# Minibinder variants against carboxymuconolactone decarboxylase

The target is carboxymuconolactone decarboxylase from Pseudomonadota.

Target sequence: MSSETKLPESRRLPLRQPPYDEATRKTIENTAFKGLSPLNLRLSMAHHPLLASRFQSIAHAVLFEAQVPLRPKEIAIMRTTARAGGEYPWGMHVAIYGARCDLTPGMCDQIATAPDADALTGDGWTDEDRLMIRMADELHANADVTDATWAALNAQFPQTQVVELVFACAVYRMASYYTNTTAVPLEIGQAHFPEGHRRG

Starting binder: SDEEFVKAIVKVYKEIGGNSEKNFELLVKKLEEKLGVKLNLLDRFIIARIGRDLEDGNEDFEDLLDILKEYGVDKILSLYPV

Folding the sequences together gives this model.
């Protein structure tokens, strides 16, 4: 990896610059030596190699080892991060997963802007999609879901997948806290919040 | 093909004079023209990652190409738990 830095500046926690000690190198090297540069998130979290490693593990489990289908999981993540104002994780997930979930950019914008699950418009929205929005909104407001939402989740998904959805929301709430608080620079090529996104 | 895509990124990056951050939209536009396709958000994400390596002077994409050929983009994404 080049020792010259072109890394974007953070207004808070600066991204780790080369050269790296061995622990730091291990947390970022797998991404770098595959012919793709490490994410700003990885360089930010590398200030704490242990927690970076553990975050990578739980995010990997949620994203790639979970059994719940990709679309409901990504809608829950996109809504959670939108409500948290976590533009970094929201925009990264829209860029990486939006099309793979059969979500147009306009649909992803609606996930960020709609006042509630019933406000989604146009073709292609299902009751399951609306349930994901509702779950994420209730978790945002109360750190809990209503009994009705709990029942609907268990009617729609096996119990282990309901657990995966709860973890997905929690992990990406944590990612939103981290990236906002430390001011992780947004990635070139990610999506950005539309005008009118629903923070709060 | 993935090899063709990566090689086109490198070529166009050099033609526009580098600076993939400043010239990102120009890089994408030139790639769309060269390849005759509309590039989606995932394509743009990949272009941005490769552009960053190019800014750092890294033009060795053999490992990336091997992974794309054998396993596809899903394997690459699994290395980026965002």
């Amino acid at each position: 990896m080049s020792s010259e830095t072109k890394l974007p500046e953070s207004r808070r926690l600066p991204l780790r610059q080369p050269p790296y000690d061995e622990a730091t190198r291990k947390t970022i090297e797998n991404t770098a030596f595959k012919g793709l540069s490490p994410l700003n998130l990885r360089l930010s979290m590398a200030h704490h190699p242990l927690l970076a490693s553990r975050f990578q593990s739980i995010a990997h489990a949620v994203l790639f080892e979970a059994q719940v289908p990709l679309r409901p999981k990504e809608i829950a993540i996109m809504r959670t991060t939108a409500r948290a104002g976590g533009e970094y994780p929201w925009g990264m997930h829209v860029a990486i997963y939006g099309a793979r979930c059969d979500l147009t950019p306009g649909m992803c914008d609606q996930i960020a802007t709609a006042p509630d699950a019933d406000a989604l418009t146009g073709d292609g929205w299902t009751d399951e999609d609306r349930l994901m929005i509702r779950m994420a909104d209730e978790l945002h407001a109360n750190a809990d879901v209503t009994d009705a939402t709990w029942a609907a989740l268990n009617a729609q998904f096996p119990q282990t997948q309901v657990v995966e959805l709860v973890f997905a929301c929690a992990v990406y709430r944590m990612a939103s806290y981290y990236t906002n608080t430390t001011a992780v620079p947004l990635e070139i090529g990610q999506a950005h919040f539309p005008e009118g996104h629903r923070r709060g | 093909s993935d090899e063709e895509f990566v090689k086109a990124i490198v070529k166009v990056y050099k033609e526009i004079g580098g600076n993939s951050e400043k010239n990102f939209e120009l890089l994408v536009k030139k790639l769309e023209e060269k390849l005759g396709v509309k590039l989606n958000l995932l394509d743009r994400f990949i272009i941005a990652r490769i552009g960053r390596d190019l800014e750092d002077g890294n033009e060795d994409f053999e490992d990336l190409l091997d992974i794309l050929k054998e396993y596809g983009v899903d394997k690459i994404l699994s290395l980026y738990p965002v």

All structures and outcomes here are computed predictions for the binding interface, not measurements.

## Helices 2 and 3

Step 1, Phe45→Met, is predicted to destabilize the complex severely. In the starting binder, which serves as the baseline, Phe45 on helix 3 rests against target Met92 and Ile96. With methionine, the binder cannot be placed reliably, suggesting that a flexible chain is a poor substitute for the broad, rigid ring.

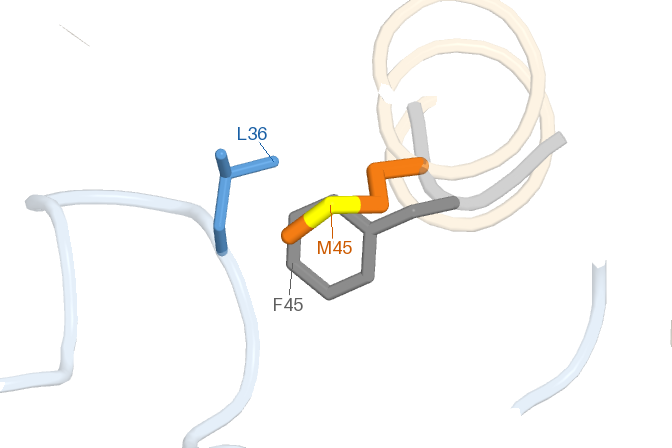
Phe45→Met near target Leu36, with the old binder overlaid on the new pose, the old side chain gray, the new orange and the target blue. Dashes in these pictures mark polar contacts in a single prediction; the description keeps to bonds found in a majority of the models.

In step 2, the binder carrying Glu21→Leu roughly matches the baseline in predicted binding. Either side chain reaches from helix 2 to target Ile188, so the more hydrophobic leucine finds no new partner. Glu21 stays.

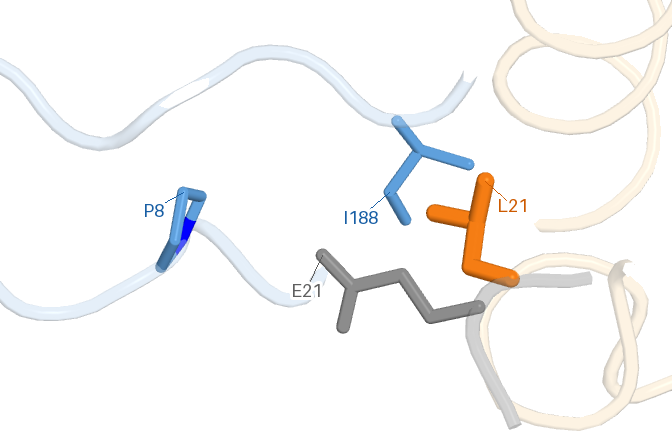
Glu21→Leu with target Pro8 and Ile188.

## Helix 5 and the neighboring helices

The Ser78→Lys variant of step 3 is expected to associate about as readily as the baseline. Both residues touch target Phe64 from helix 5. Binder Pro81 now meets that ring too, without evident benefit, and Ser78 is retained.

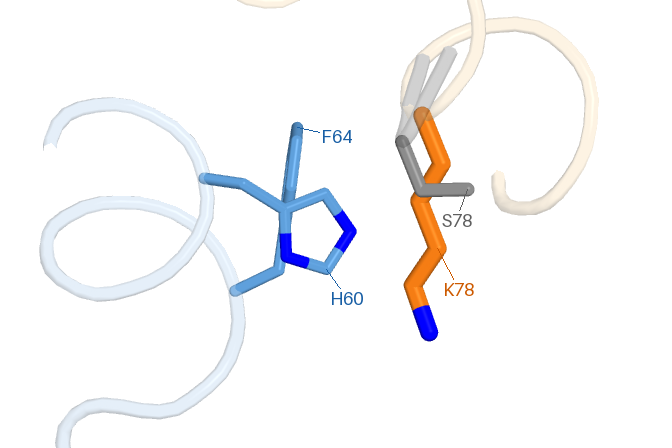
Ser78→Lys with target His60 and Phe64.

In step 4, the predicted effect of Phe24→Leu + Leu42→Ser on affinity is detrimental. Binder Phe24 ordinarily covers target Ile188 and Gly189, while binder Leu42 shares a backbone hydrogen bond with target Ala95. The variant has no dependable pose and is dropped. Both mutations remove hydrophobic surface, which may explain the loss, but their effects cannot be separated.

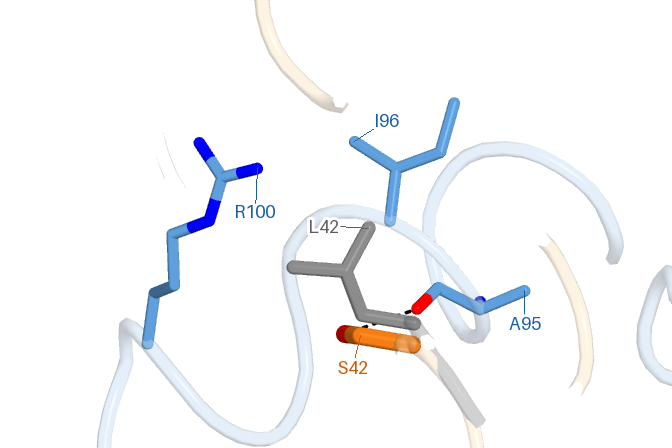
Leu42→Ser with target Ala95, Ile96 and Arg100.

Step 5, Asp74→Ala, leaves the modelled stability of the complex about unchanged. Alanine gives up a salt bridge from helix 5 to target Arg100, and binder Asp53 stops packing against target Ser37. The charge pair seems to add little, perhaps because water competes for both partners. The baseline keeps Asp74.

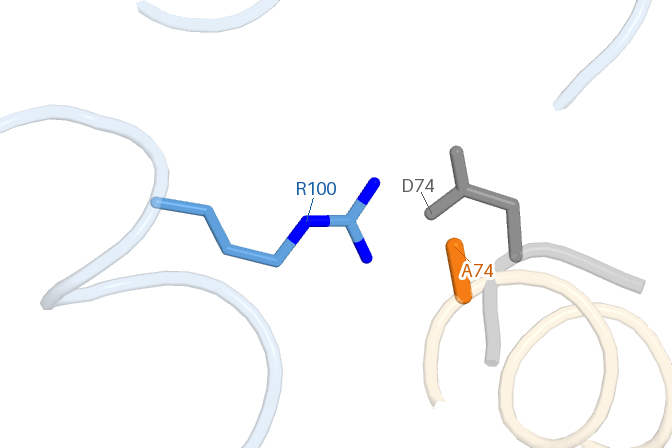
Asp74→Ala with target Arg100.

With Ile67→Thr in step 6, the binder is about level with the baseline in computed binding. Neither residue at this helix 4 position holds a lasting contact with the target. Elsewhere, the backbone of binder Pro81 gains a hydrogen bond to target Arg42 and binder Leu77 loses touch with target Arg100, changes that may offset each other. The mutation is not kept.

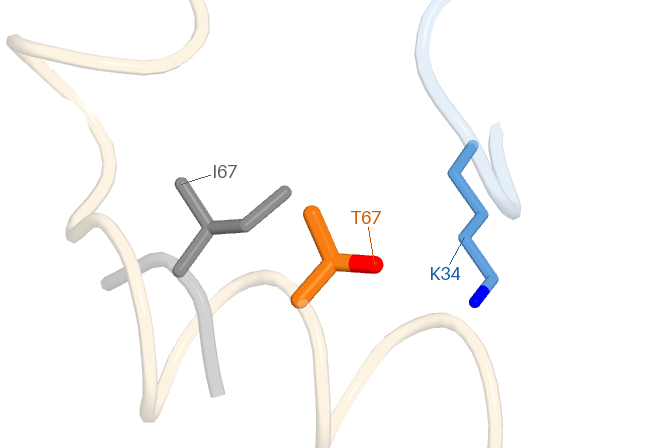
Ile67→Thr with target Lys34.

The Glu55→Leu variant of step 7 is predicted to associate less readily than the baseline and is set aside. Glu55 on helix 3 has no persistent target partner, and the variant's placement is uncertain, so the contacts do not explain the decline.

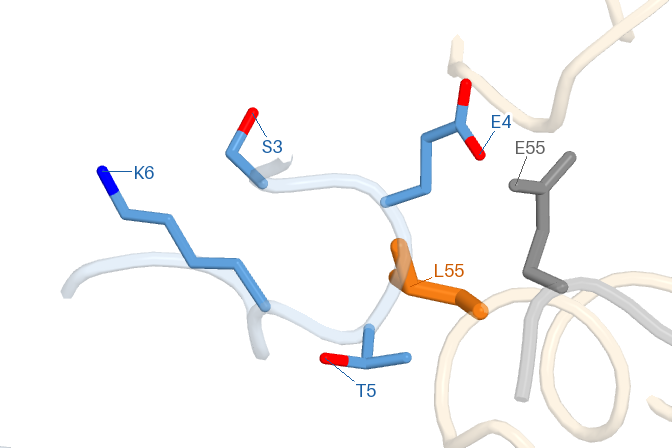
Glu55→Leu with target Ser3, Glu4, Thr5 and Lys6.

## Around target Ile188

In step 8, the expected effect of Ser20→Met on affinity is beneficial. The short serine on helix 2 makes no regular contact, whereas methionine reaches Ile188 in a target loop. Its longer, nonpolar chain probably helps bury that hydrophobic residue. This variant becomes the baseline.

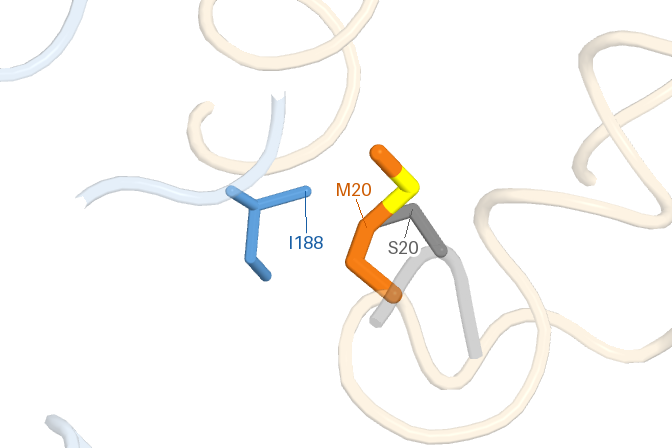
Ser20→Met with target Ile188.

Step 9, Ala48→Trp + Leu79→Tyr, greatly destabilizes the predicted complex. In the baseline, binder Ala48 sits against target Ile188, while binder Leu79 lies on target Ala32 and Phe33 and hydrogen-bonds through its backbone to target Arg42. Larger rings could crowd either site, but with no trustworthy pose this remains an inference. Neither is carried forward.

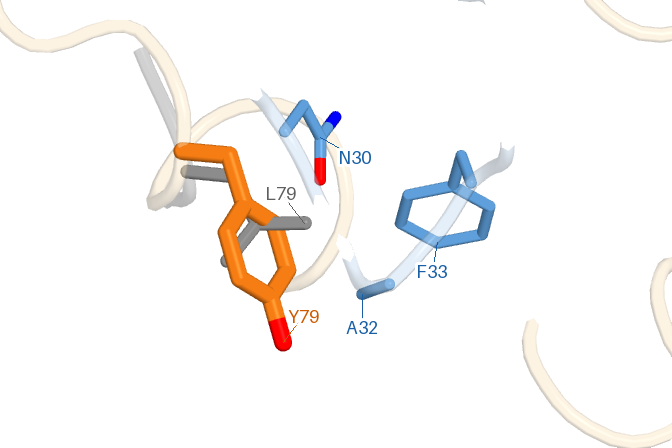
Leu79→Tyr with target Asn30, Ala32 and Phe33.

In step 10, the binder carrying Leu41→Met + Phe45→Ile falls far short of the baseline in predicted binding. On helix 3, Leu41 normally meets target Ala95, and Phe45 meets target Met92 and Ile96. The variant finds no convincing placement and is discarded. Losing the ring would fit step 1, although Leu41→Met may also contribute.

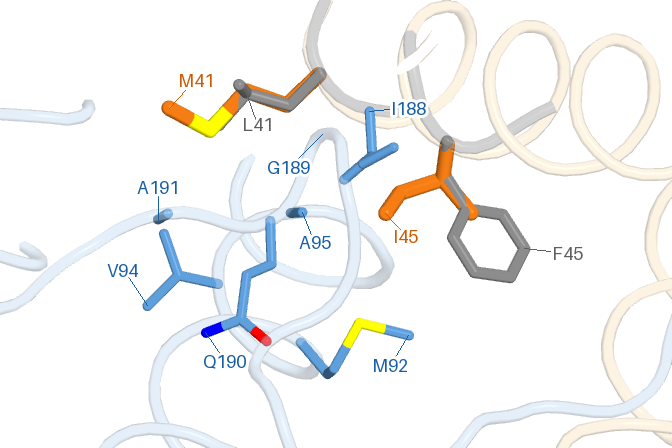
Leu41→Met + Phe45→Ile with target Met92, Ala95, Ile188 and Gly189.

## The target loop from Phe33 to Leu39

The Arg49→Asn + Arg52→Trp variant of step 11 is expected to associate far less readily than the baseline. Binder Arg49 forms a salt bridge with target Glu187, hydrogen-bonds to the target backbone at Ser37 and Pro38, and leans on target Leu39. Binder Arg52 touches target Ser37. A short, neutral asparagine probably cannot reproduce the Arg49 network, but the new pose is unreliable and the tryptophan may share responsibility. The baseline stands.

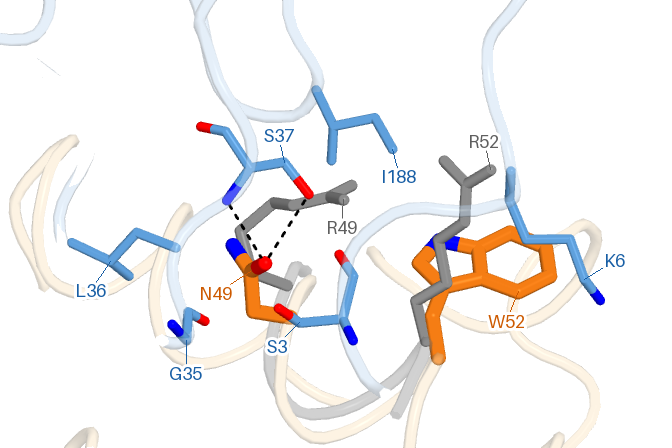
Arg49→Asn + Arg52→Trp near target Gly35, Leu36, Ser37 and Ile188, with the old binder overlaid on the new pose.

In step 12, the computed effect of Phe24→Arg + Ile67→His on affinity is strongly detrimental. Binder Phe24 covers target Ile188 and Gly189, and in the current baseline binder Ile67 touches target Phe33. Both replacements bring polar groups to nonpolar contacts, a plausible reason why no clear binding mode emerges. Both are dropped.

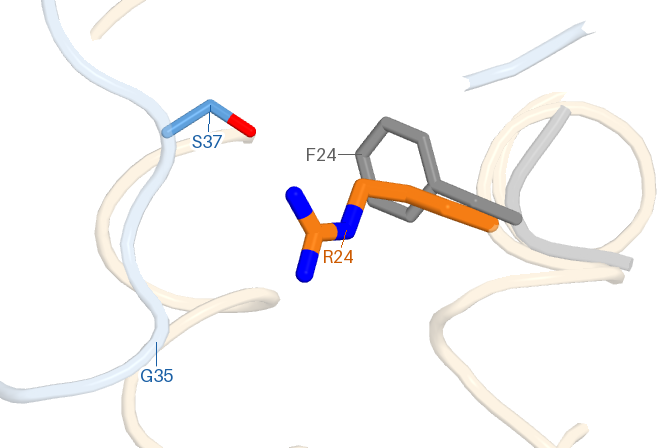
Phe24→Arg near target Gly35 and Ser37, with the old binder overlaid on the new pose.

Step 13, Arg52→Asn + Glu70→Pro, is predicted to stabilize the complex greatly. Where arginine touches target Ser37, asparagine nestles against target Phe33 and Lys34 and hydrogen-bonds to the Lys34 backbone. Position 70, on binder helix 5, has no sustained target contact before or after.

The binder also shifts. Its Phe24 moves from target Ile188 and Gly189 to Gly35 and Leu36, its Met20 reaches target Lys34, and its Leu41 leaves target Ala95. The compact amide may suit a close approach to the loop, and proline may reshape helix 5, but neither can be credited alone. Both join the baseline.

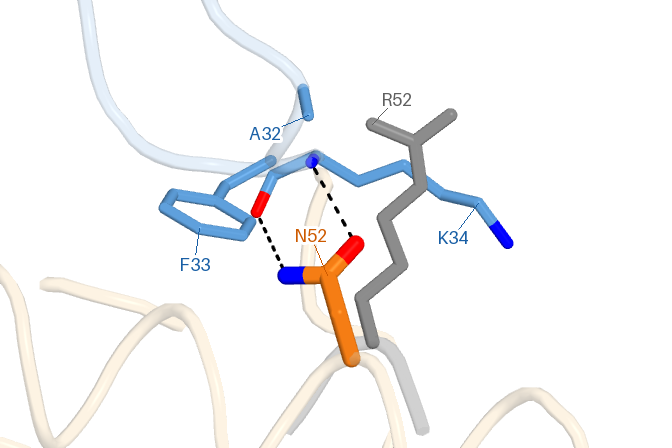
Arg52→Asn near target Ala32, Phe33 and Lys34, with the old binder overlaid on the new pose.

With Phe24→Val in step 14, the binder underperforms the new baseline in modelled binding. Valine still touches target Gly35 and Leu36, but binder Met20 loses target Lys34 and binder Asn52 loses target Phe33. The smaller side chain appears to loosen packing along the loop, and a new contact between binder Val73 and target Arg100 does not compensate. Phe24 stays.

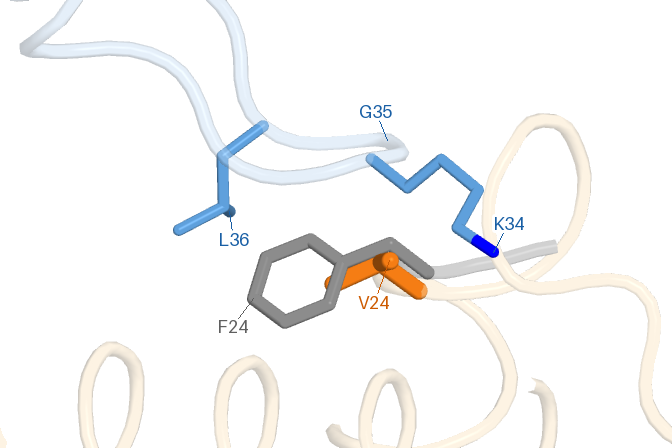
Phe24→Val with target Lys34, Gly35 and Leu36.

## The patch at target Met92 and Ile96

The Leu41→Ile variant of step 15 is predicted to associate more readily than the baseline and replaces it. Both isomers contact target Met92, Ile96 and Gly189 and share a backbone hydrogen bond with Gly189. Branching nearer the backbone may fit this patch more closely, though the unchanged contacts do not explain the gain.

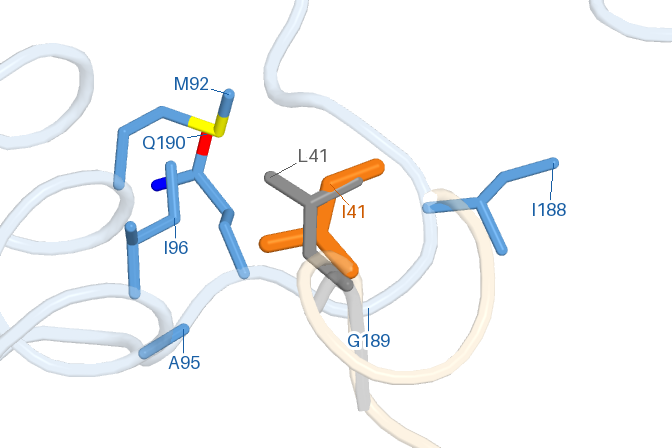
Leu41→Ile with target Met92, Ala95, Ile96 and Gly189.

## The whole interface

The best design carries Ser20→Met + Leu41→Ile + Arg52→Asn + Glu70→Pro. Its interface is modelled with confidence, and its predicted binding is far better than that of the starting binder.

Final binder: SDEEFVKAIVKVYKEIGGNMEKNFELLVKKLEEKLGVKLNILDRFIIARIGNDLEDGNEDFEDLLDILKPYGVDKILSLYPV

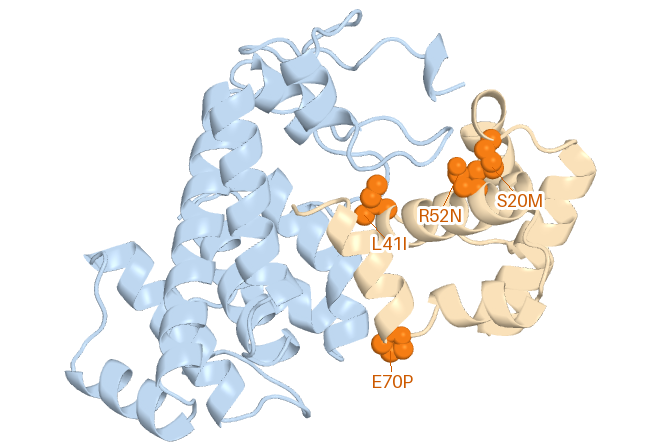
The final complex, with the target pale blue, the binder pale orange and side chains that differ from the start as orange spheres.

The predictions favor a binder that covers two largely hydrophobic areas. Along the target loop from Phe33 to Leu39, they favor a long nonpolar methionine at binder position 20, aromatic rings at 24 and 45, and an asparagine at 52 that bonds to the loop backbone, tested only alongside Pro70. At target Met92 and Ile96, they prefer isoleucine to leucine at binder position 41. The binder's Leu77, Tyr80, Pro81 and Val82 extend the interface, but their preferences are untested.

The predictions disfavor replacing the binder's Phe24 or Phe45 with the nonaromatic residues tried, or its Glu55 with leucine. Keeping Ala48, Arg49 and Leu79 looks prudent, though that evidence comes only from paired mutations. Binder positions 21, 67, 74 and 78 each tolerate the single mutation tried in the earlier pose, with no predicted gain.